Researcher: The target is a blue (type 1) copper domain-containing protein from Actinomycetota, possibly just one domain of it.

Target sequence: MGSMKGDVMGKLASEADADRTIKVVMLDELAFDPAELEVAEGDVVIFEVVNEGKARHEFILGDENYQDMHEGDMADGGHGAEMDNGLSLGPGESGSLSWGFDEAGEVLYECHEPGHYEGGMVGAIDVG

Starting minibinder: DIFKLEKELMSEELDENFKSVIEKNAGKSRKEIVFLLQEELKKKLEKFKKENGIDDESLIDILTRRGLRRAHRLLIAYEARVRAQQ

Here is the predicted structure of the unmutated complex.
């Protein structure tokens, strides 16, 4: 069996080192705006995330295995708050996450509040 | 072997079925299209489960999550193409 380990595909970085700022909006239609992004390997990005909905939403970075593990944890009554690779925001809340992309590939951003992943709350970053 | 089963499930046929659902239901709400994609995946997984003799629910849950992500990404790509035509 292949590796089941998740990878967050980057690390926390200082806002002072940021190359770009990207706004991401989380919506009750269970979508991110934008839902697709491109960044360069080595970029430090400030994500300014806004929850414009009436429900709690998550912005969680990681590869497919990480996202599947987190979905399983949330289904078992787990937690999403206080993660280095993400934000959990209540209605109308904003937050920021400064992230360094040090590996080329695909990094997903997803919401795992119950039912939201099933409802389509998925985004992808091409790190090139 | 989850990798082999996932690769077999994530076929060109599955992609075309998802794309057909999306295109036939253009103009409906995102929520309605997502529901139809879920139903399409459910049908394919029941057939896949039977053909491969799978009765492990944890394995089916993993395959369901990965199939749904595939469907969602195809819908997102479709939505992006539509926006680019505006």

All structures and binding outcomes here are computed predictions, not laboratory measurements.

What happens when the binder takes V34A and R66Q together?

Modeller: Predicted affinity falls sharply. The binder's V34, in helix 3, rests against target G119. Its R66, in helix 4, lies along target E64, hydrogen-bonds to N65 and forms a salt bridge with D68. The variant cannot be placed reliably on the target. Alanine offers less surface and glutamine has no charge, so either could be responsible. The starting design stays.

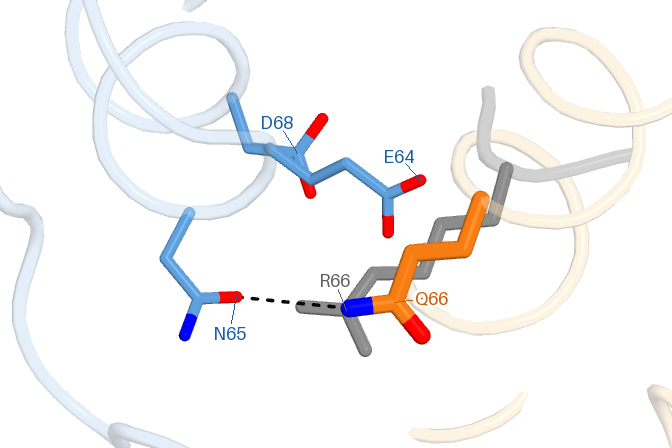
R66Q beside target E64, N65 and D68, with the old side chain in gray, the new one in orange and target residues in blue. Only one of the repeated predictions is pictured each time, with dashes for its possible hydrogen bonds; a bond that most other predictions lack is treated as absent in the text.

Researcher: What about F3E with M10L?

Modeller: Predicted affinity is essentially unchanged. The binder's F3, in helix 1, touches target G2, while glutamate there finds no lasting partner. Binder position 10, in a loop, has no consistent contact with either side chain. The G2 contact seems dispensable, and neither substitution is kept.

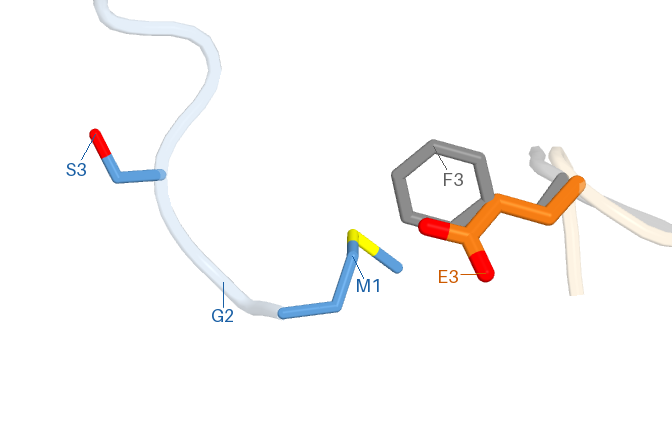
F3E near target M1, G2 and S3.

Researcher: And I62F, in the binder's helix 4?

Modeller: It is predicted to boost binding. Isoleucine makes no stable contact, but phenylalanine reaches target M4. The longer, flat ring probably gives that flexible, nonpolar methionine a surface to settle on. The binder's F3 loses target G2, yet this variant becomes the best design so far.

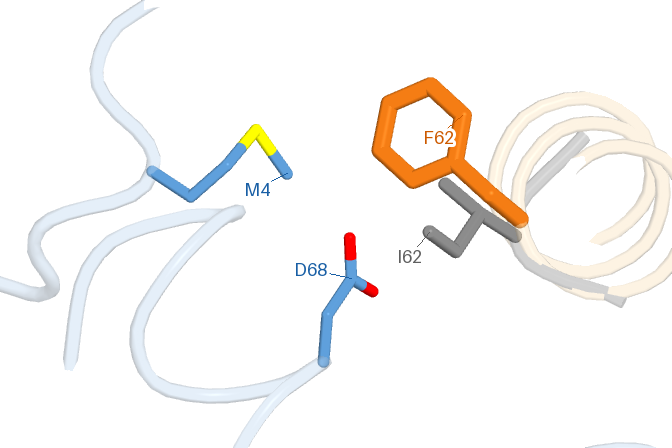
I62F with target M4 and D68.

Researcher: Building on that, how do Q38R and R66F fare?

Modeller: Together they are predicted to diminish binding greatly. The binder's Q38, in helix 3, hydrogen-bonds to the backbone of target E118, and its R66 now forms salt bridges with both target E64 and D68. The variant has no dependable binding arrangement. Phenylalanine cannot pair with those acids, and arginine may be too long for position 38, but the effects cannot be separated.

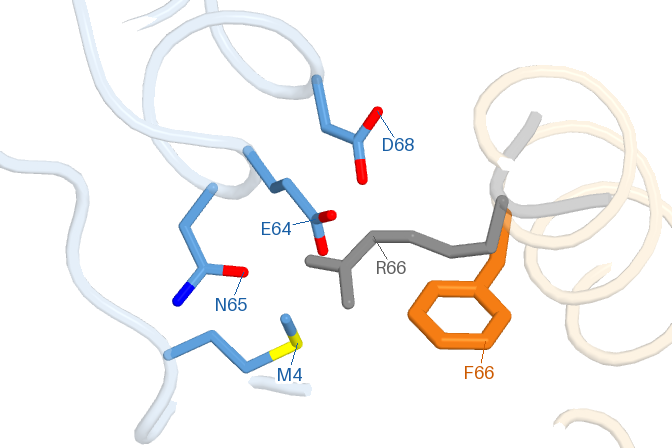
R66F among target M4, E64, N65 and D68.

Researcher: What does I76R do, further along the binder's helix 4?

Modeller: Predicted affinity falls steeply. Isoleucine sits against target A35 and E36. Arginine gains a salt bridge with E36 but gives up that close fit, and the binder's H72 loses target V122. An exposed charge pair apparently cannot replace a compact nonpolar side chain here.

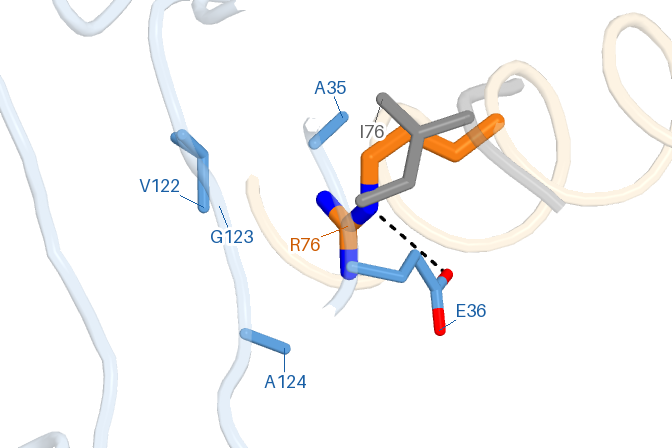
I76R with target A35, E36, V122, G123 and A124.

Researcher: How about R73F, in the same helix?

Modeller: Predicted affinity rises. Arginine forms a salt bridge with target E106, whereas phenylalanine lies across target L108, V122, G123 and A124. Those strand residues make a nonpolar patch, and covering it is probably worth more than the charge pair. The binder's I76 also gains target V122, while its R30 loses target A31. The best design so far now carries I62F and R73F.

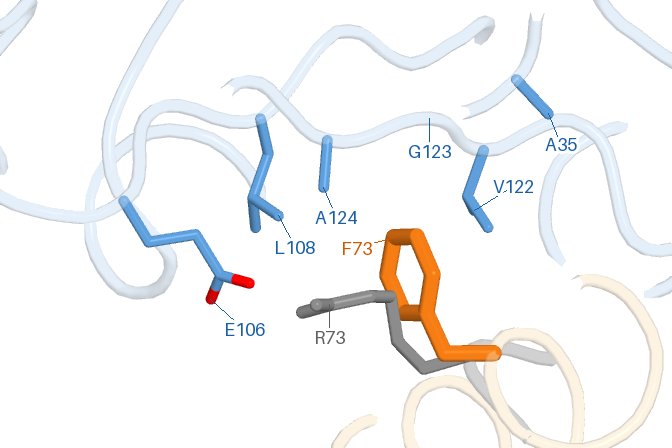
R73F with target A35, E106, L108, V122, G123 and A124.

Researcher: What if that position takes F73Y?

Modeller: That is predicted to diminish binding markedly. Tyrosine keeps none of phenylalanine's steady contacts with the target's L108 and V122 patch. It differs only by a hydroxyl, which may lack room there, or lack a hydrogen-bond partner to replace the water it would shed. F73 stays.

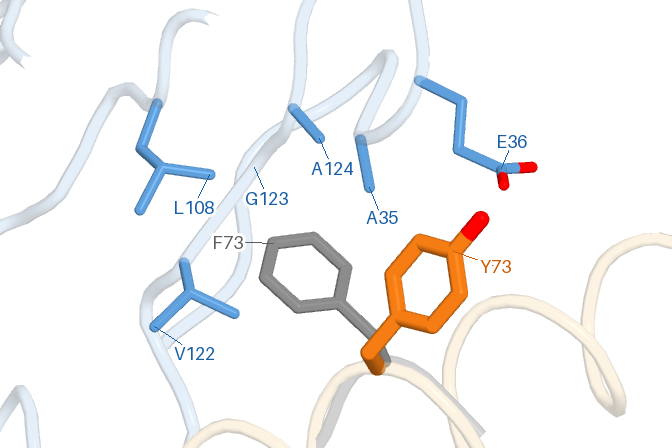
F73Y with target A35, E36, L108, V122, G123 and A124.

Researcher: And R30Y combined with F73N?

Modeller: There is a large fall in predicted affinity. The binder's R30, in helix 3, hydrogen-bonds to the backbone of target L30 and G120, while its F73 covers the nonpolar patch. No convincing complex emerges for the variant. Tyrosine cannot reproduce arginine's spread of hydrogen-bond donors, and asparagine is small and polar, so both are plausible causes.

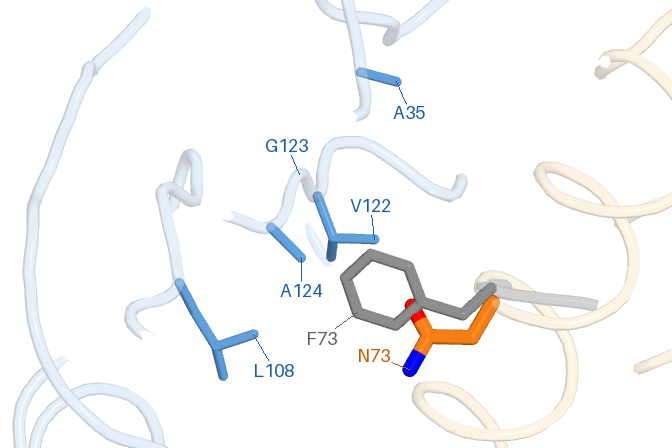
F73N, with the variant laid onto the earlier design's pose, near target A35, L108, V122, G123 and A124.

Researcher: What comes of L68V in the binder's helix 4?

Modeller: Predicted affinity falls, though less dramatically. Leucine touches target E118, and valine touches both Y117 and E118. However, the binder's H72 trades its hydrogen bond to the target's Y117 backbone for one to G120, and loses V122. The shorter, branched valine may shift how the helix sits, at histidine's expense. L68 is retained.

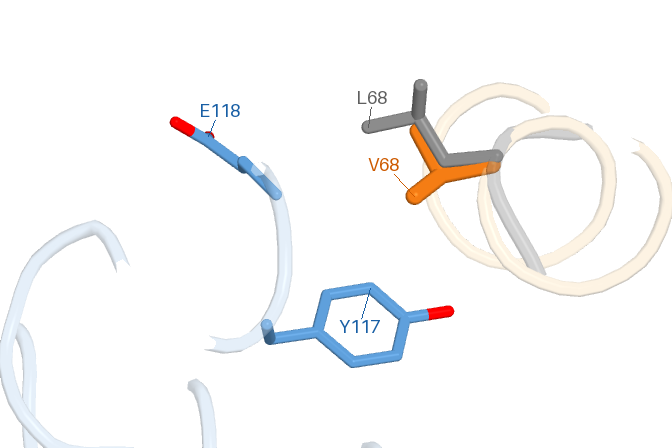
L68V beside target Y117 and E118.

Researcher: What about H72R at that histidine?

Modeller: It is predicted to diminish binding severely. The binder's H72 hydrogen-bonds to the backbone of target Y117 and E118 while nestling against G120 and V122. With arginine, the binder's position becomes uncertain. A compact ring can bond and fit closely at once, and the long, charged replacement probably cannot do both in that space.

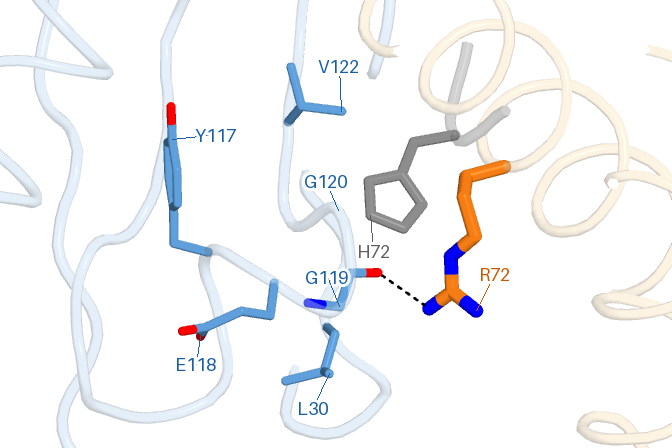
H72R with target L30, Y117, E118, G119, G120 and V122.

Researcher: How does the pair K43E and I76R do?

Modeller: Predicted affinity again falls a long way. The binder's K43, in helix 3, has no regular target contact, while its I76 touches target A35, E36 and V122. The variant yields no trustworthy complex. I76R alone was already costly in an earlier design, so it is the likelier cause, and the effect of K43E remains unknown.

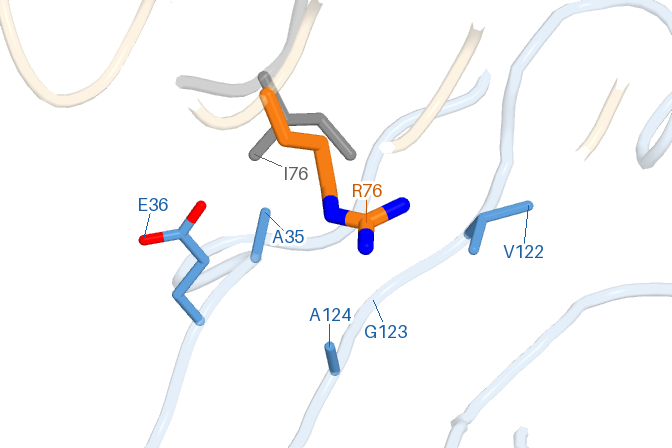
I76R shown with target A35, E36, V122, G123 and A124.

Researcher: And T64K, in the binder's helix 4?

Modeller: The substitution is predicted to diminish binding greatly. Threonine has no persistent contact with the target, yet with lysine the binder cannot be positioned with confidence. The contacts do not explain this result.

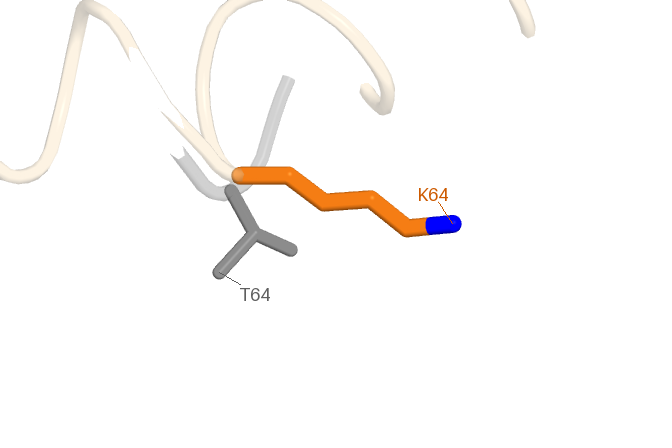
T64K on the binder, with no target residue close enough to be drawn.

Researcher: What does I76Y give?

Modeller: A steep fall in predicted affinity. Isoleucine's fit against target A35, E36 and V122 gives way to an ill-defined complex. Tyrosine and arginine are both longer and more polar than isoleucine, which suggests that this site prefers a modest nonpolar side chain.

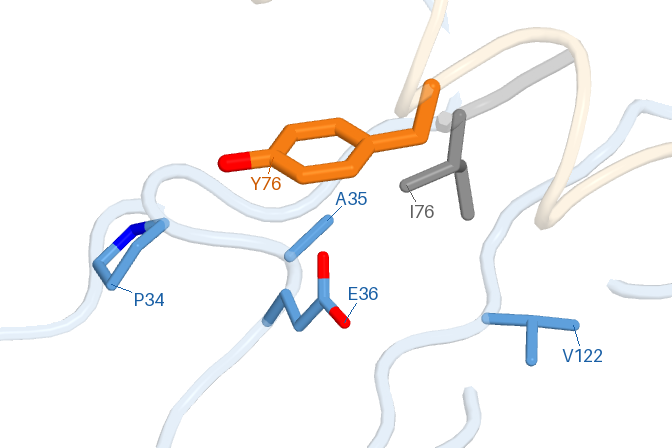
I76Y near target P34, A35, E36 and V122.

Researcher: How does the binder respond to H72Q?

Modeller: Its predicted affinity falls sharply. Glutamine preserves the hydrogen bonds to the backbone of target Y117 and E118 and still touches G120, but it loses V122. Hydrogen bonding alone therefore seems insufficient. Taken with H72R, this suggests that histidine's rigid ring matters for the fit, so H72 stays.

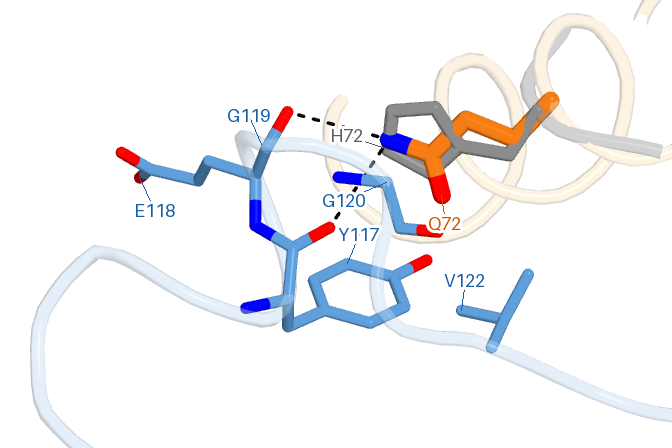
H72Q with target Y117, E118, G119, G120 and V122.

Researcher: What about K44Y together with R65L?

Modeller: The pair is predicted to boost binding. Binder position 44, in helix 3, has no steady contact before or after. In helix 4, R65 forms a salt bridge with target D68 and lies against E71 and Y117. Leucine replaces that bridge with simple contact, keeps the other two neighbours, and preserves the hydrogen bond from the binder's backbone to Y117. The binder's L68 also gains target Y117.

Better nonpolar cover around that tyrosine is a plausible reason, but neither substitution appears alone, so neither can take the credit. Both join the best design so far.

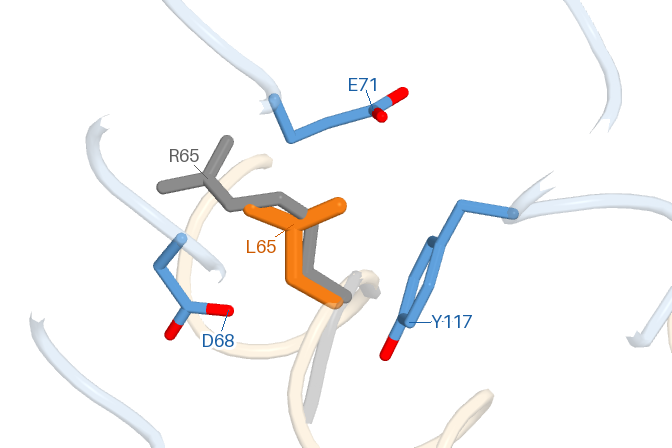
R65L beside target D68, E71 and Y117.

Researcher: And E6D with R69E?

Modeller: Predicted affinity falls heavily. The binder's E6, in helix 1, sits near the like-charged target E64, and aspartate makes no lasting contact. The binder's R69, in helix 4, forms salt bridges with target E64, D68 and E110, lies against L108 and Y117, and hydrogen-bonds to Y117 through its own backbone. The variant adopts a different pose, in which E69 hydrogen-bonds to target H116. Reversing a charge amid those acids is the likely cause, although E6D may contribute.

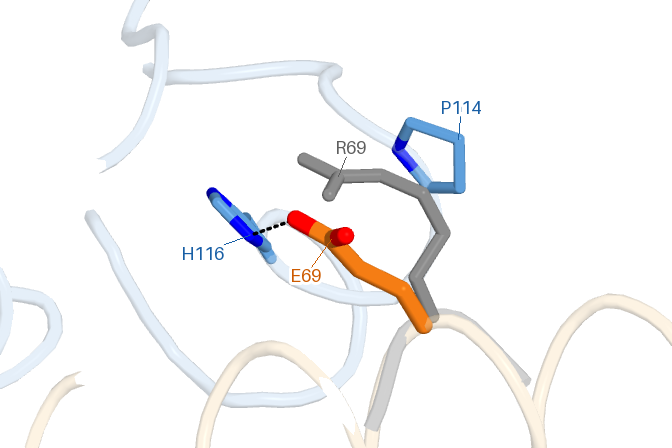
R69E, with the old binder laid onto the variant's pose, near target P114 and H116.

Researcher: What happens with R30W and L59I?

Modeller: They are predicted to diminish binding substantially. The binder's R30 bonds to the backbone of target L30 and G120, and its L59, in helix 4, touches target M1. The variant has no well-defined placement. Bulky tryptophan may disrupt those bonds, or isoleucine's branching may disturb the helix. Neither is kept.

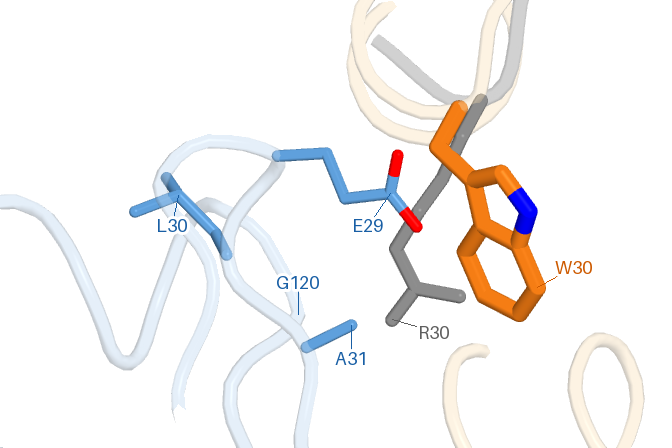
R30W, with the variant laid onto the earlier design's pose, near target E29, L30, A31 and G120.

Researcher: Which design comes out best overall?

Modeller: The one carrying K44Y, I62F, R65L and R73F. Its predicted affinity is far above that of the starting design, and its interface is modelled with confidence.

Final sequence: DIFKLEKELMSEELDENFKSVIEKNAGKSRKEIVFLLQEELKKYLEKFKKENGIDDESLIDFLTLRGLRRAHFLLIAYEARVRAQQ

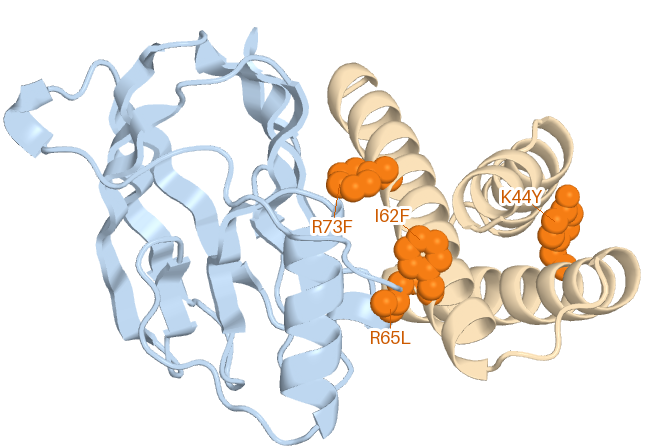
The whole final complex, with the target in pale blue, the binder in pale orange and side chains that differ from the start as orange spheres.

Researcher: So what does this target want from a binder?

Modeller: The predictions favor an interface carried mainly by the binder's helix 4, with nonpolar side chains facing nonpolar target surface. That means phenylalanine at 73 over target L108, V122, G123 and A124, phenylalanine at 62 against target M1 and M4, and compact isoleucine at 76 beside target A35, E36 and V122. Around target Y117, they favor leucine at binder position 68 and, with the caveat that it came with K44Y, at 65.

They also favor histidine at binder position 72, which bonds to the target's Y117 and E118 backbone while reaching V122. The binder's R66 and R69 suit the target's acidic E64, D68 and E110, and from helix 3 its R30, V34 and Q38 hold the target's stretch from E118 to G120. Support for those five positions is less direct, since each changed only alongside another.

In the binder, the predictions argue against tyrosine at 73, long or polar side chains at 76, arginine or glutamine at 72, valine at 68, lysine at 64 and, probably, negative charge at 69. Although the target is acidic, they do not favor arginine everywhere: where nonpolar surface is within reach, a well-fitting nonpolar side chain is expected to do more for binding than a lone salt bridge.